User: The target is a bacterial 5'-deoxynucleotidase.

Target sequence: MSDVLMDDKKVTHPTESPDQDKPMNLSALADFFFEVGMLKKTPRSGFQFLGTGRESVADHSFRVAVIGFCLARLVDHPDPFRVVCLCLFHDLPEARTGDMNYVNKQYVQVDERKATAHLAAALPFGDELEALLDEYRSRQTEASRLAHDADQLDLILELKQQKDLGNTYAQEWMRYALERLHTDMGRKLAEQILKTDWTAWWFDGNDHWWV

Starting minibinder sequence: SDFDSMSLAEQINYLVFQQFQEKEEELLRNGDGEDGEEKAEKVQGVMFAAFNSDDEDDFLEDLPLFFDDDDSDFLDDMLDFIEDVFDYVEDVLS

Predicted complex (target, then binder):
């Protein structure tokens, strides 16, 4: 009985659970933030020749994360935060390597493992970053399949816009992009995207804003 | 010109894309009607996989989605073609 009054502070205190063996290094975190900022200047390699302008890896990653959140919520995934993190972080190594596709890699050797290791070594939670990247590449979890579908839906949205603008290559490529989808919800969203003109949100059929 | 202002990655993409365009046009010109059109569509599939895959493993993983067992000879021709494209681009850029 009397121990209840004495132990409220001692018993209810969380024990040492944080990673206490790694000193906090705010300078390394600031360096990491500047490195991530390079993605804003890193061009996407495999899509830009279709005449879509200059999309950065950061532009791509932003919409992928938005789509990933929506996918996770629509399927009632138990961890939407994980899906968003997979989406946001999957291209982080490209700050060092650039966005190199299969064609580019015929002429450029890219060490993605080294790039990932350097990013992770700068962070007190670097093991978690590596685990996220490994999960994304594996496609073995529903979260990773949703994140891959979010990535692919971002490409499908760009292709649909280009198709609506008259690009015949975008029209053909969209058929093949659809084959890469992993989830039923991803396919449902893709079906709706195919039926949606890229300008429809501007030009509501009931709204003649320029008349 | 616009080519000289491109990054190396953009130059590679442009040259490879140009070679795929010529292959597609050749198949449409010299093909046997619907057979040429069908092959030209599959060139688009190979091009999509090549530009939108991270590495050779991902590229090869896409091909069964686009080619069936009846297409194995043409698939082999396309794999030879892309190898020739890579050699051509290397010569241009060297």
């Amino acid at each position: 009985m009397s121990d209840v009054l004495m132990d409220d502070k001692k018993v209810t205190h969380p024990t040492e659970s944080p990673d206490q063996d790694k000193p906090m290094n705010l300078s390394a975190l600031a360096d990491f933030f500047f490195e991530v900022g390079m993605l804003k200047k890193t061009p996407r390699s495999g899509f830009q020749f279709l005449g879509t302008g200059r999309e950065s890896v950061a532009d791509h990653s932003f919409r992928v994360a938005v789509i990933g959140f929506c996918l996770a919520r629509l399927v009632d995934h138990p961890d939407p935060f994980r899906v968003v993190c997979l989406c946001l972080f999957h291209d982080l190594p490209e700050a060092r390597t650039g966005d190199m596709n299969y064609v580019n890699k015929q002429y450029v050797q890219v060490d993605e493992r080294k790039a990932t290791a350097h990013l992770a070594a700068a962070l007190p939670f670097g093991d978690e970053l590596e685990a996220l990247l490994d999960e994304y590449r594996s496609r073995q979890t529903e979260a990773s399949r949703l994140a891959h579908d979010a990535d692919q839906l971002d490409l499908i949205l760009e292709l649909k816009q280009q198709k609506d603008l008259g690009n015949t290559y975008a029209q053909e490529w969209m058929r093949y992009a659809l084959e890469r989808l992993h989830t039923d919800m991803g396919r449902k969203l893709a079906e709706q995207i195919l039926k949606t003109d890229w300008t429809a949100w501007w030009f509501d059929g009931n709204d003649h804003w320029w008349v | 010109s616009d080519f000289d202002s491109m990054s190396l990655a953009e130059q590679i993409n442009y040259l490879v894309f140009q070679q795929f365009q010529e292959k597609e046009e050749e198949l449409l010109r010299n093909g046997d009607g619907e057979d040429g059109e069908e092959k030209a569509e599959k060139v688009q599939g190979v091009m999509f996989a090549a530009f939108n895959s991270d590495d050779e493993d991902d590229f090869l993983e896409d091909l069964p989605l686009f080619f069936d067992d009846d297409d194995s000879d043409f698939l082999d021709d396309m794999l030879d073609f892309i190898e020739d494209v890579f050699d051509y681009v290397e010569d241009v850029l060297s």

Reply: All the structures and binding effects here are computed predictions rather than measurements.

User: The first round mutates the binder with Lys42Glu+Glu56Ala. Lys42 only grazes target Tyr176, and Glu56 rests against target Tyr102. Does this leave binding unchanged?

Reply: No, predicted binding drops sharply, and the starting sequence remains the working design. The variant cannot be placed reliably on the target. Alanine may give up useful contact with Tyr102, but the charge reversal at binder position 42 could also matter.

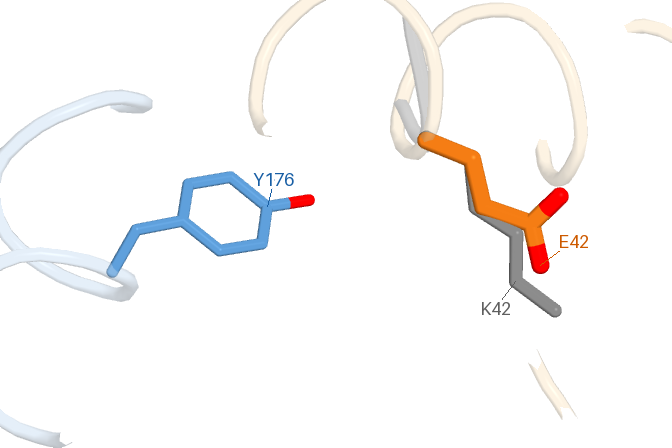
Lys42Glu near target Tyr176, overlaid on the earlier pose, with the old side chain gray, the new one orange and target residues blue. Dashes in these pictures mark polar contacts in a single prediction; only those that persist from model to model count as bonds in the text.

User: Can Phe48Tyr+Asp54Ser be regarded as beneficial? Binder Phe48 nestles among target Leu155, Trp173, Tyr176, Ala177 and Arg180, while Asp54's backbone hydrogen-bonds to target Lys105.

Reply: No, it is predicted to be highly detrimental, with no dependable pose. That largely nonpolar pocket may tolerate an added hydroxyl poorly, though the serine could share the blame.

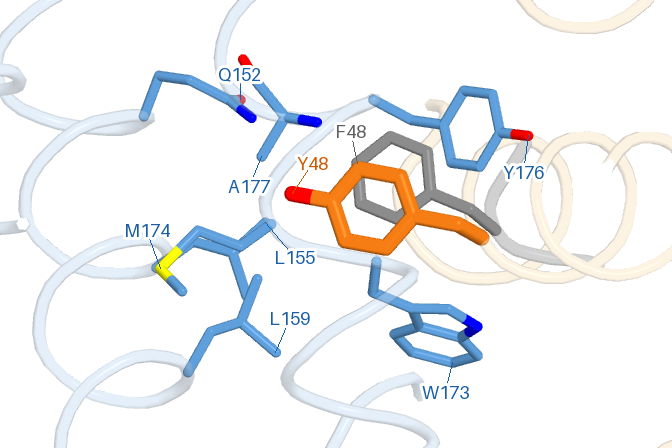
Phe48Tyr overlaid on the earlier pose, among target Leu155, Trp173, Tyr176 and Ala177.

User: Binder Glu41 lies near the like-charged target Glu172, and its backbone hydrogen-bonds to target Tyr176. Binder Phe86 contacts target Tyr102, Val103, Gln106 and Tyr107, with a backbone hydrogen bond to the last. How's binding affected by Glu41Asp+Phe86Leu?

Reply: Very negatively in the prediction, which finds no convincing arrangement. Aspartate keeps the negative charge, and leucine probably covers less of the aromatic patch than a ring does. Their effects can't be separated here.

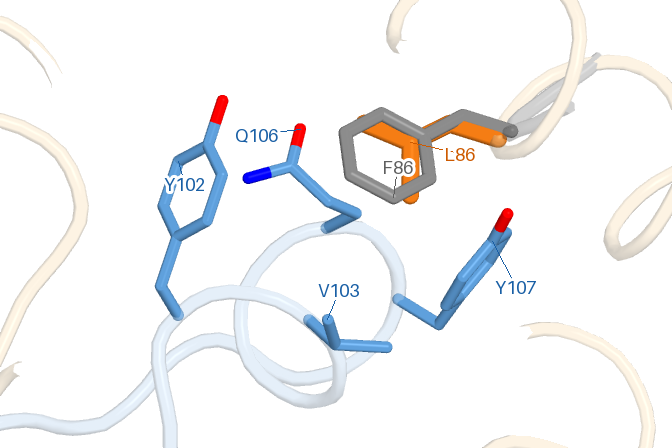
Phe86Leu overlaid on the earlier pose, beside target Tyr102, Val103, Gln106 and Tyr107.

User: Would Asn52Trp+Ser53Ala be worth keeping? Both binder residues hydrogen-bond to target Arg180, Asn52 through its backbone, and Ser53 also pairs backbones with target Tyr102.

Reply: Yes, predicted binding improves, and this becomes the working design. Trp52 reaches target Gly46, Leu155 and Trp173 while keeping the backbone bond. Ala53 loses the bond to Arg180 but retains the one to Tyr102. Filling a hydrophobic hollow plausibly outweighs that loss, although neither mutation is tested alone.

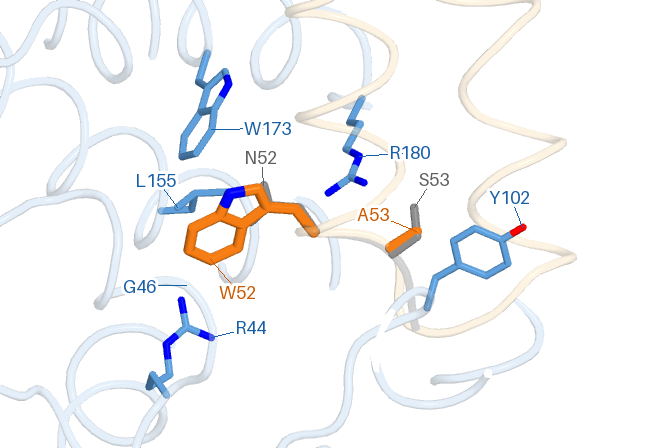
Asn52Trp+Ser53Ala with target Gly46, Tyr102, Leu155, Trp173 and Arg180.

User: Would Ala9Pro+Ala50Gln hurt how the binder sticks? Its Ala9 touches target Met100 and makes a backbone hydrogen bond to target Asn104. Its Ala50 just brushes target Asn101, Tyr102 and Val103.

Reply: Yes, it's predicted to hurt badly, leaving the pose uncertain. Proline lacks an amide hydrogen and could disturb the first helix, while glutamine may be too large for alanine's space.

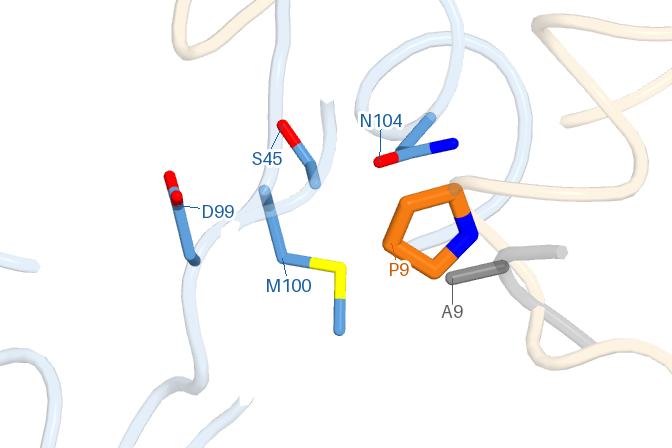
Ala9Pro overlaid on the earlier pose, near target Met100 and Asn104.

User: I'm curious whether Gln21Leu+Phe86Leu is predicted to hold the target more firmly than the working design does. Binder Gln21 hydrogen-bonds to target Tyr169, and Phe86 still spans the patch from target Tyr102 to Tyr107.

Reply: No, less firmly, by the prediction. Leu21 touches Tyr169 without the hydrogen bond, and Leu86 loses Tyr102 while keeping its other partners. Binder Trp52 also drops its backbone bond to target Arg180, which binder Asp62 now leans against. Any of these losses could contribute.

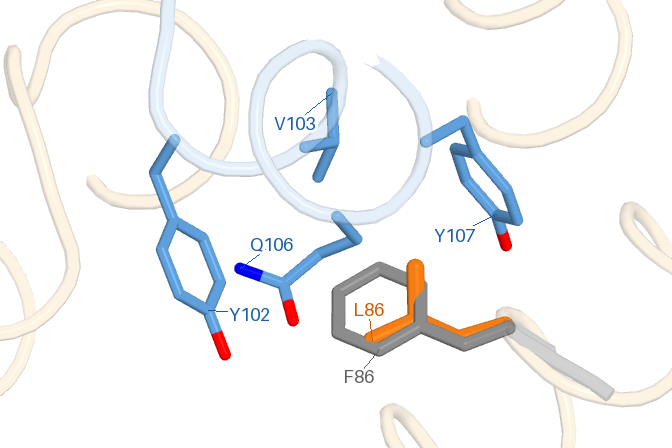
Phe86Leu beside target Tyr102, Val103, Gln106 and Tyr107.

User: Does Ala50Val+Asp58Tyr leave binding unchanged? Binder Ala50 skims target Asn101 through Val103, and Asp58 forms a salt bridge with target Arg139.

Reply: No, computed binding falls steeply, and no pose is trustworthy. Tyrosine cannot supply the charge pairing, and branched valine may crowd its neighbors or strain the helix.

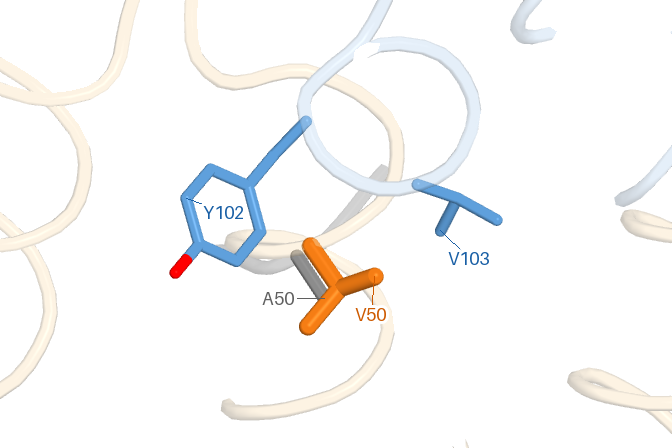
Ala50Val next to target Tyr102 and Val103.

User: Can Glu41Val+Asp55Val be considered beneficial? Binder Glu41 still sits by target Glu172 with its backbone bonded to target Tyr176, and Asp55 lightly touches target Tyr102 and Lys105.

Reply: No, the prediction is strongly unfavorable, with no settled placement. Removing a like-charge pairing might have been expected to help, so the contacts don't explain this. Valine may suit the binder's helix or loop poorly.

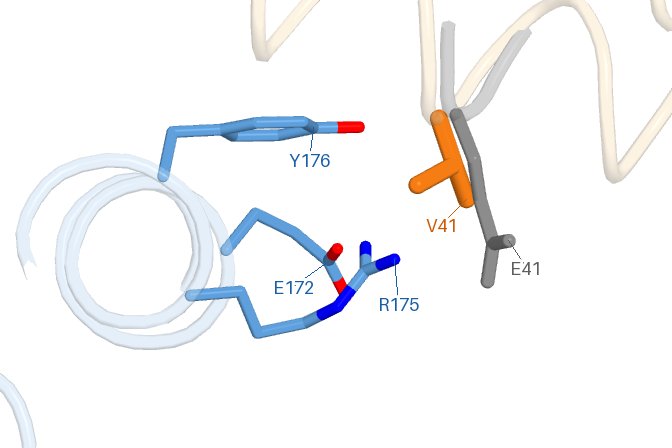
Glu41Val overlaid on the earlier pose, near target Glu172, Arg175 and Tyr176.

User: How's binding affected by Phe48Ile+Phe86Asn? Binder Phe48 fills the pocket around target Trp173 and Tyr176, and Phe86 covers the patch around target Tyr102 and Tyr107.

Reply: It is predicted to suffer greatly, and the complex can't be modelled with confidence. The pair removes rings from separate aromatic surfaces, and neither branched isoleucine nor small, polar asparagine is likely to match that coverage.

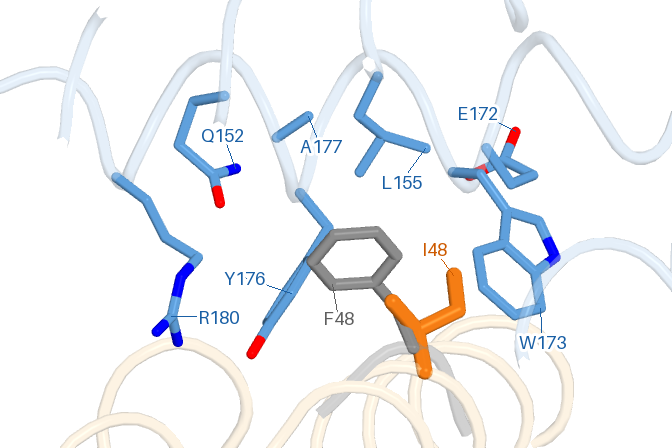
Phe48Ile among target Leu155, Trp173, Tyr176, Ala177 and Arg180.

User: If Phe17Ala+Phe66Met were adopted, would it be worth keeping? Binder Phe17 meets target Phe49, Tyr169 and Trp173, and Phe66 lies against target Tyr176 and Glu179.

Reply: No, predicted binding declines. Ala17 keeps only Phe49, and Met66 only Tyr176. Each ring apparently bridges target residues that its replacement can't reach together.

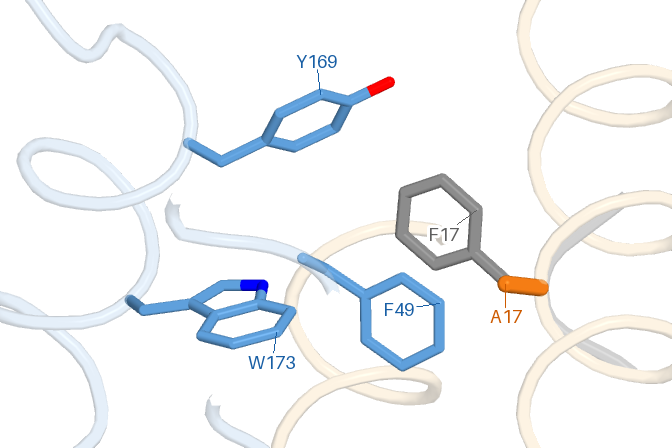
Phe17Ala facing target Phe49, Tyr169 and Trp173.

User: Would Phe17Leu+Val89Ala hurt? Binder Phe17 has those same aromatic partners, and Val89 presses against target Tyr107.

Reply: Yes, it's expected to hurt a great deal. Leu17 has no consistent target contact and Ala89 hardly reaches Tyr107, though binder Gln21 now leans on target Tyr169. Position 17 may need a flat ring more than hydrophobic bulk, but the shortening at 89 confounds any comparison of leucine with alanine.

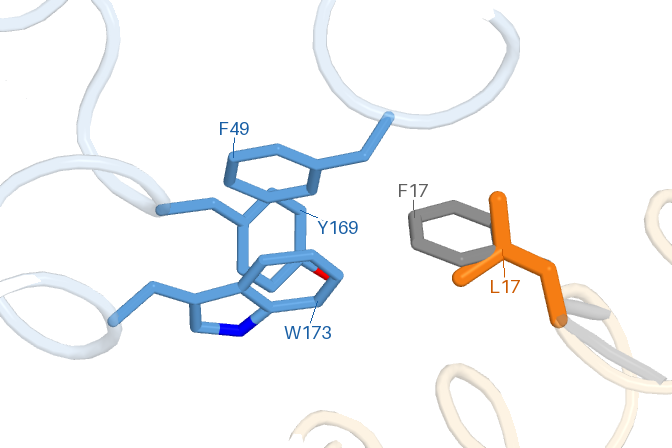
Phe17Leu facing target Phe49, Tyr169 and Trp173.

User: Is Ala50Glu+Phe66Leu predicted to give a firmer hold on the target? Binder Ala50 sits at the edge of target Asn101 through Val103, and Phe66 contacts target Tyr176 and Glu179.

Reply: No, the predicted hold is far weaker, with no credible pose. Glutamine, valine and glutamate at binder position 50 all accompany large predicted losses, suggesting little room there. Each comes with another mutation, however, here the removal of Phe66's ring.

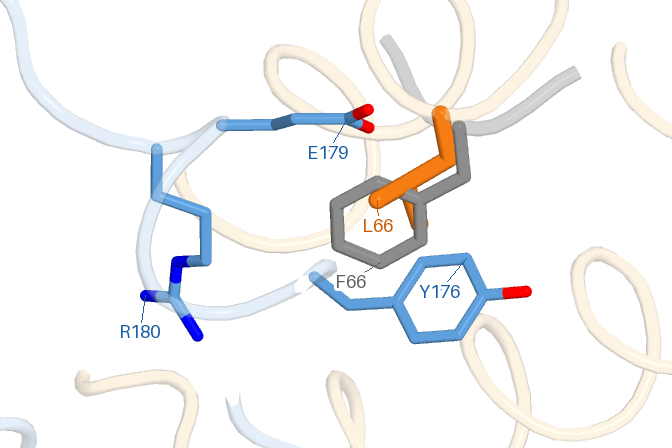
Phe66Leu near target Tyr176, Glu179 and Arg180.

User: Is binding unchanged by Glu61Asn+Phe86Met? Binder Glu61 forms a salt bridge with target Arg139, and Phe86 lies across target Tyr102, Val103, Gln106 and Tyr107.

Reply: No, predicted binding goes down. Asn61 makes no lasting contact, and Met86, like leucine, misses Tyr102. Binder Glu90 gains contact with target Tyr107, while binder Trp52 loses target Trp173. The missing charge and the missing ring are both plausible causes.

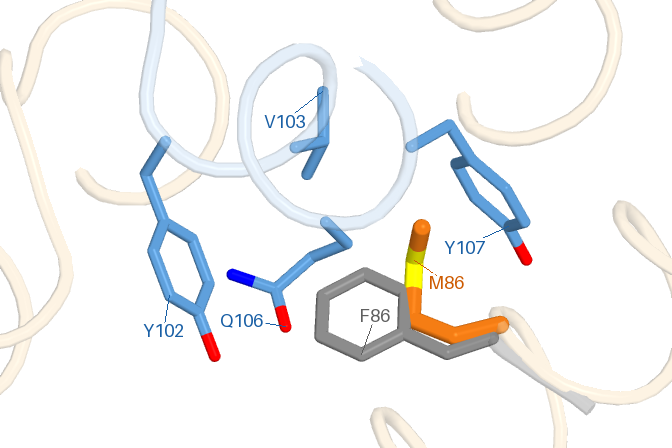
Phe86Met beside target Tyr102, Val103, Gln106 and Tyr107.

User: Can Ile12Ala+Trp52Phe be regarded as beneficial? Binder Ile12 touches target Val103, Asn104 and Tyr107. Binder Trp52 contacts target Gly46, Leu155 and Trp173, with its backbone bonded to target Arg180.

Reply: Yes, it is predicted to be beneficial and becomes the working design. Phe52 keeps all of tryptophan's partners, while Ala12 keeps only Tyr107. Binder Ala9 now nestles against target Asn104, and binder Glu90 and Leu93 against Tyr107, although binder Glu41 loses its bond to target Tyr176. Smaller side chains may let the helices settle closer, but neither mutation earns the credit alone.

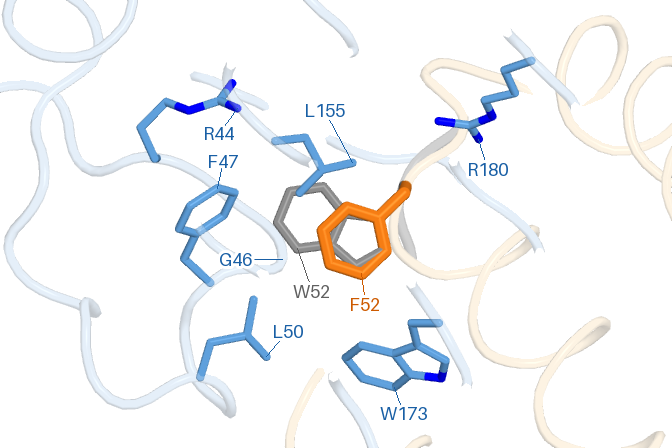
Trp52Phe with target Gly46, Leu155, Trp173 and Arg180.

User: Binder Val16 rests on target Val103, and Asp58 pairs its charge with target Arg139. How's binding affected by Val16Tyr+Asp58Gln?

Reply: Very negatively, according to the prediction. Tyr16 still touches Val103, and Gln58 reduces the salt bridge to a hydrogen bond. Binder residues 48 to 50 gain contacts, but binder Glu10 and Asn13 lose their hold on target Gln48. Tyrosine's bulk may shift the first helix, adding to the cost of the lost charge.

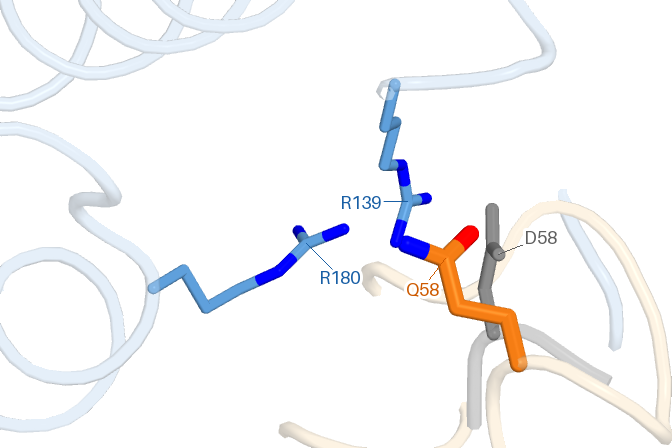
Asp58Gln near target Arg139 and Arg180.

User: Would Gln21Lys+Phe52Tyr be worth keeping? Binder Gln21 hydrogen-bonds to target Tyr169, and Phe52 occupies the hollow of target Gly46, Leu155 and Trp173.

Reply: No, modelled binding declines. Tyr52 keeps its contacts and adds a hydrogen bond to Gly46's backbone, but Lys21 scarcely reaches Tyr169. Binder Phe17 and Gln44 both lose Trp173, while binder Asp62 gains contact with target Arg180. Loosening around Tyr169 and Trp173 may outweigh the new bond.

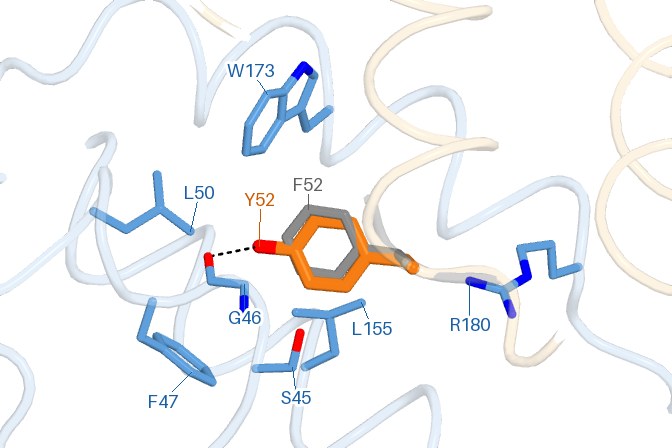
Phe52Tyr with target Gly46, Leu155, Trp173 and Arg180.

User: Would Met6Ser+Leu65Lys hurt? Binder Met6 brushes target Gln48, and Leu65 lies against target Glu179.

Reply: Yes, it's predicted to hurt. Ser6 has no stable contact, and Lys65 only grazes Glu179 despite the opposite charge. Binder Glu10 and Asn13 lose Gln48, and gains at binder Leu8, Glu41 and Asp62 apparently don't compensate. Leucine's snug fit may matter more than charge here, or Met6 may support the first helix.

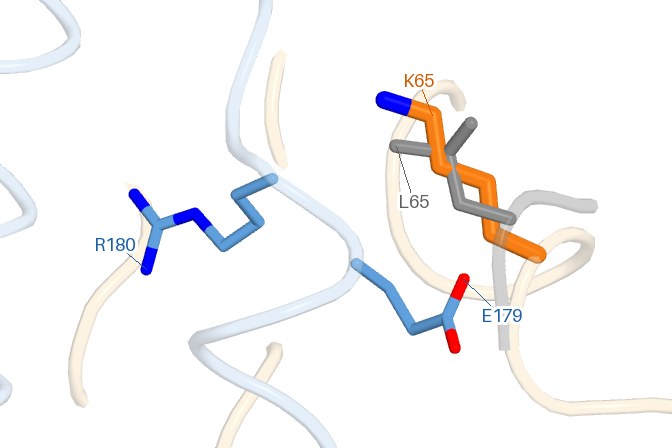
Leu65Lys near target Glu179 and Arg180.

User: Which design is best overall?

Reply: The working design from round 14, which differs from the start by Ile12Ala+Asn52Phe+Ser53Ala. Its predicted binding is far better than the starting design's, and its interface is modelled with confidence.

Final sequence: SDFDSMSLAEQANYLVFQQFQEKEEELLRNGDGEDGEEKAEKVQGVMFAAFFADDEDDFLEDLPLFFDDDDSDFLDDMLDFIEDVFDYVEDVLS

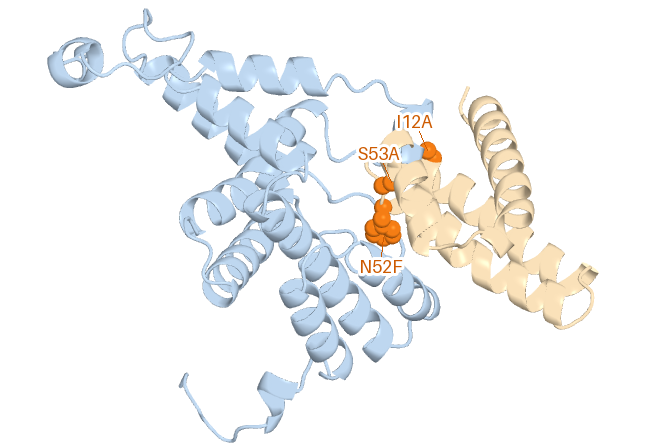
The final complex, with the target pale blue, the binder pale orange and side chains that differ from the start as orange spheres.

User: What does this target want from a binder?

Reply: The predictions favor aromatic rings on its hydrophobic patches, with the caution that every mutation comes in a pair. Binder Phe48 and Phe52 fill the region around target Leu155 and Trp173, where tryptophan at 52 also fits. Binder Phe17 bridges target Phe49, Tyr169 and Trp173, Phe66 covers target Tyr176 and Glu179, and Phe86 spans target Tyr102 to Tyr107. Binder Val16, Leu65 and Val89 add nonpolar contact alongside.

Around these, the predictions favor acidic binder residues at 58 and 61 facing target Arg139, and at 62 facing target Arg180. They also favor keeping hydrogen bonds from binder Gln21 to target Tyr169, from Gln44 to target Trp173, and from Glu10 and Asn13 to target Gln48. Small alanines appear to suit binder positions 9, 12, 50 and 53.

The changes to avoid, as predicted, are replacing those phenylalanines with nonaromatic side chains, adding a hydroxyl at 48, enlarging 16 or 50, putting proline at 9 and neutralizing the acids that face Arg139.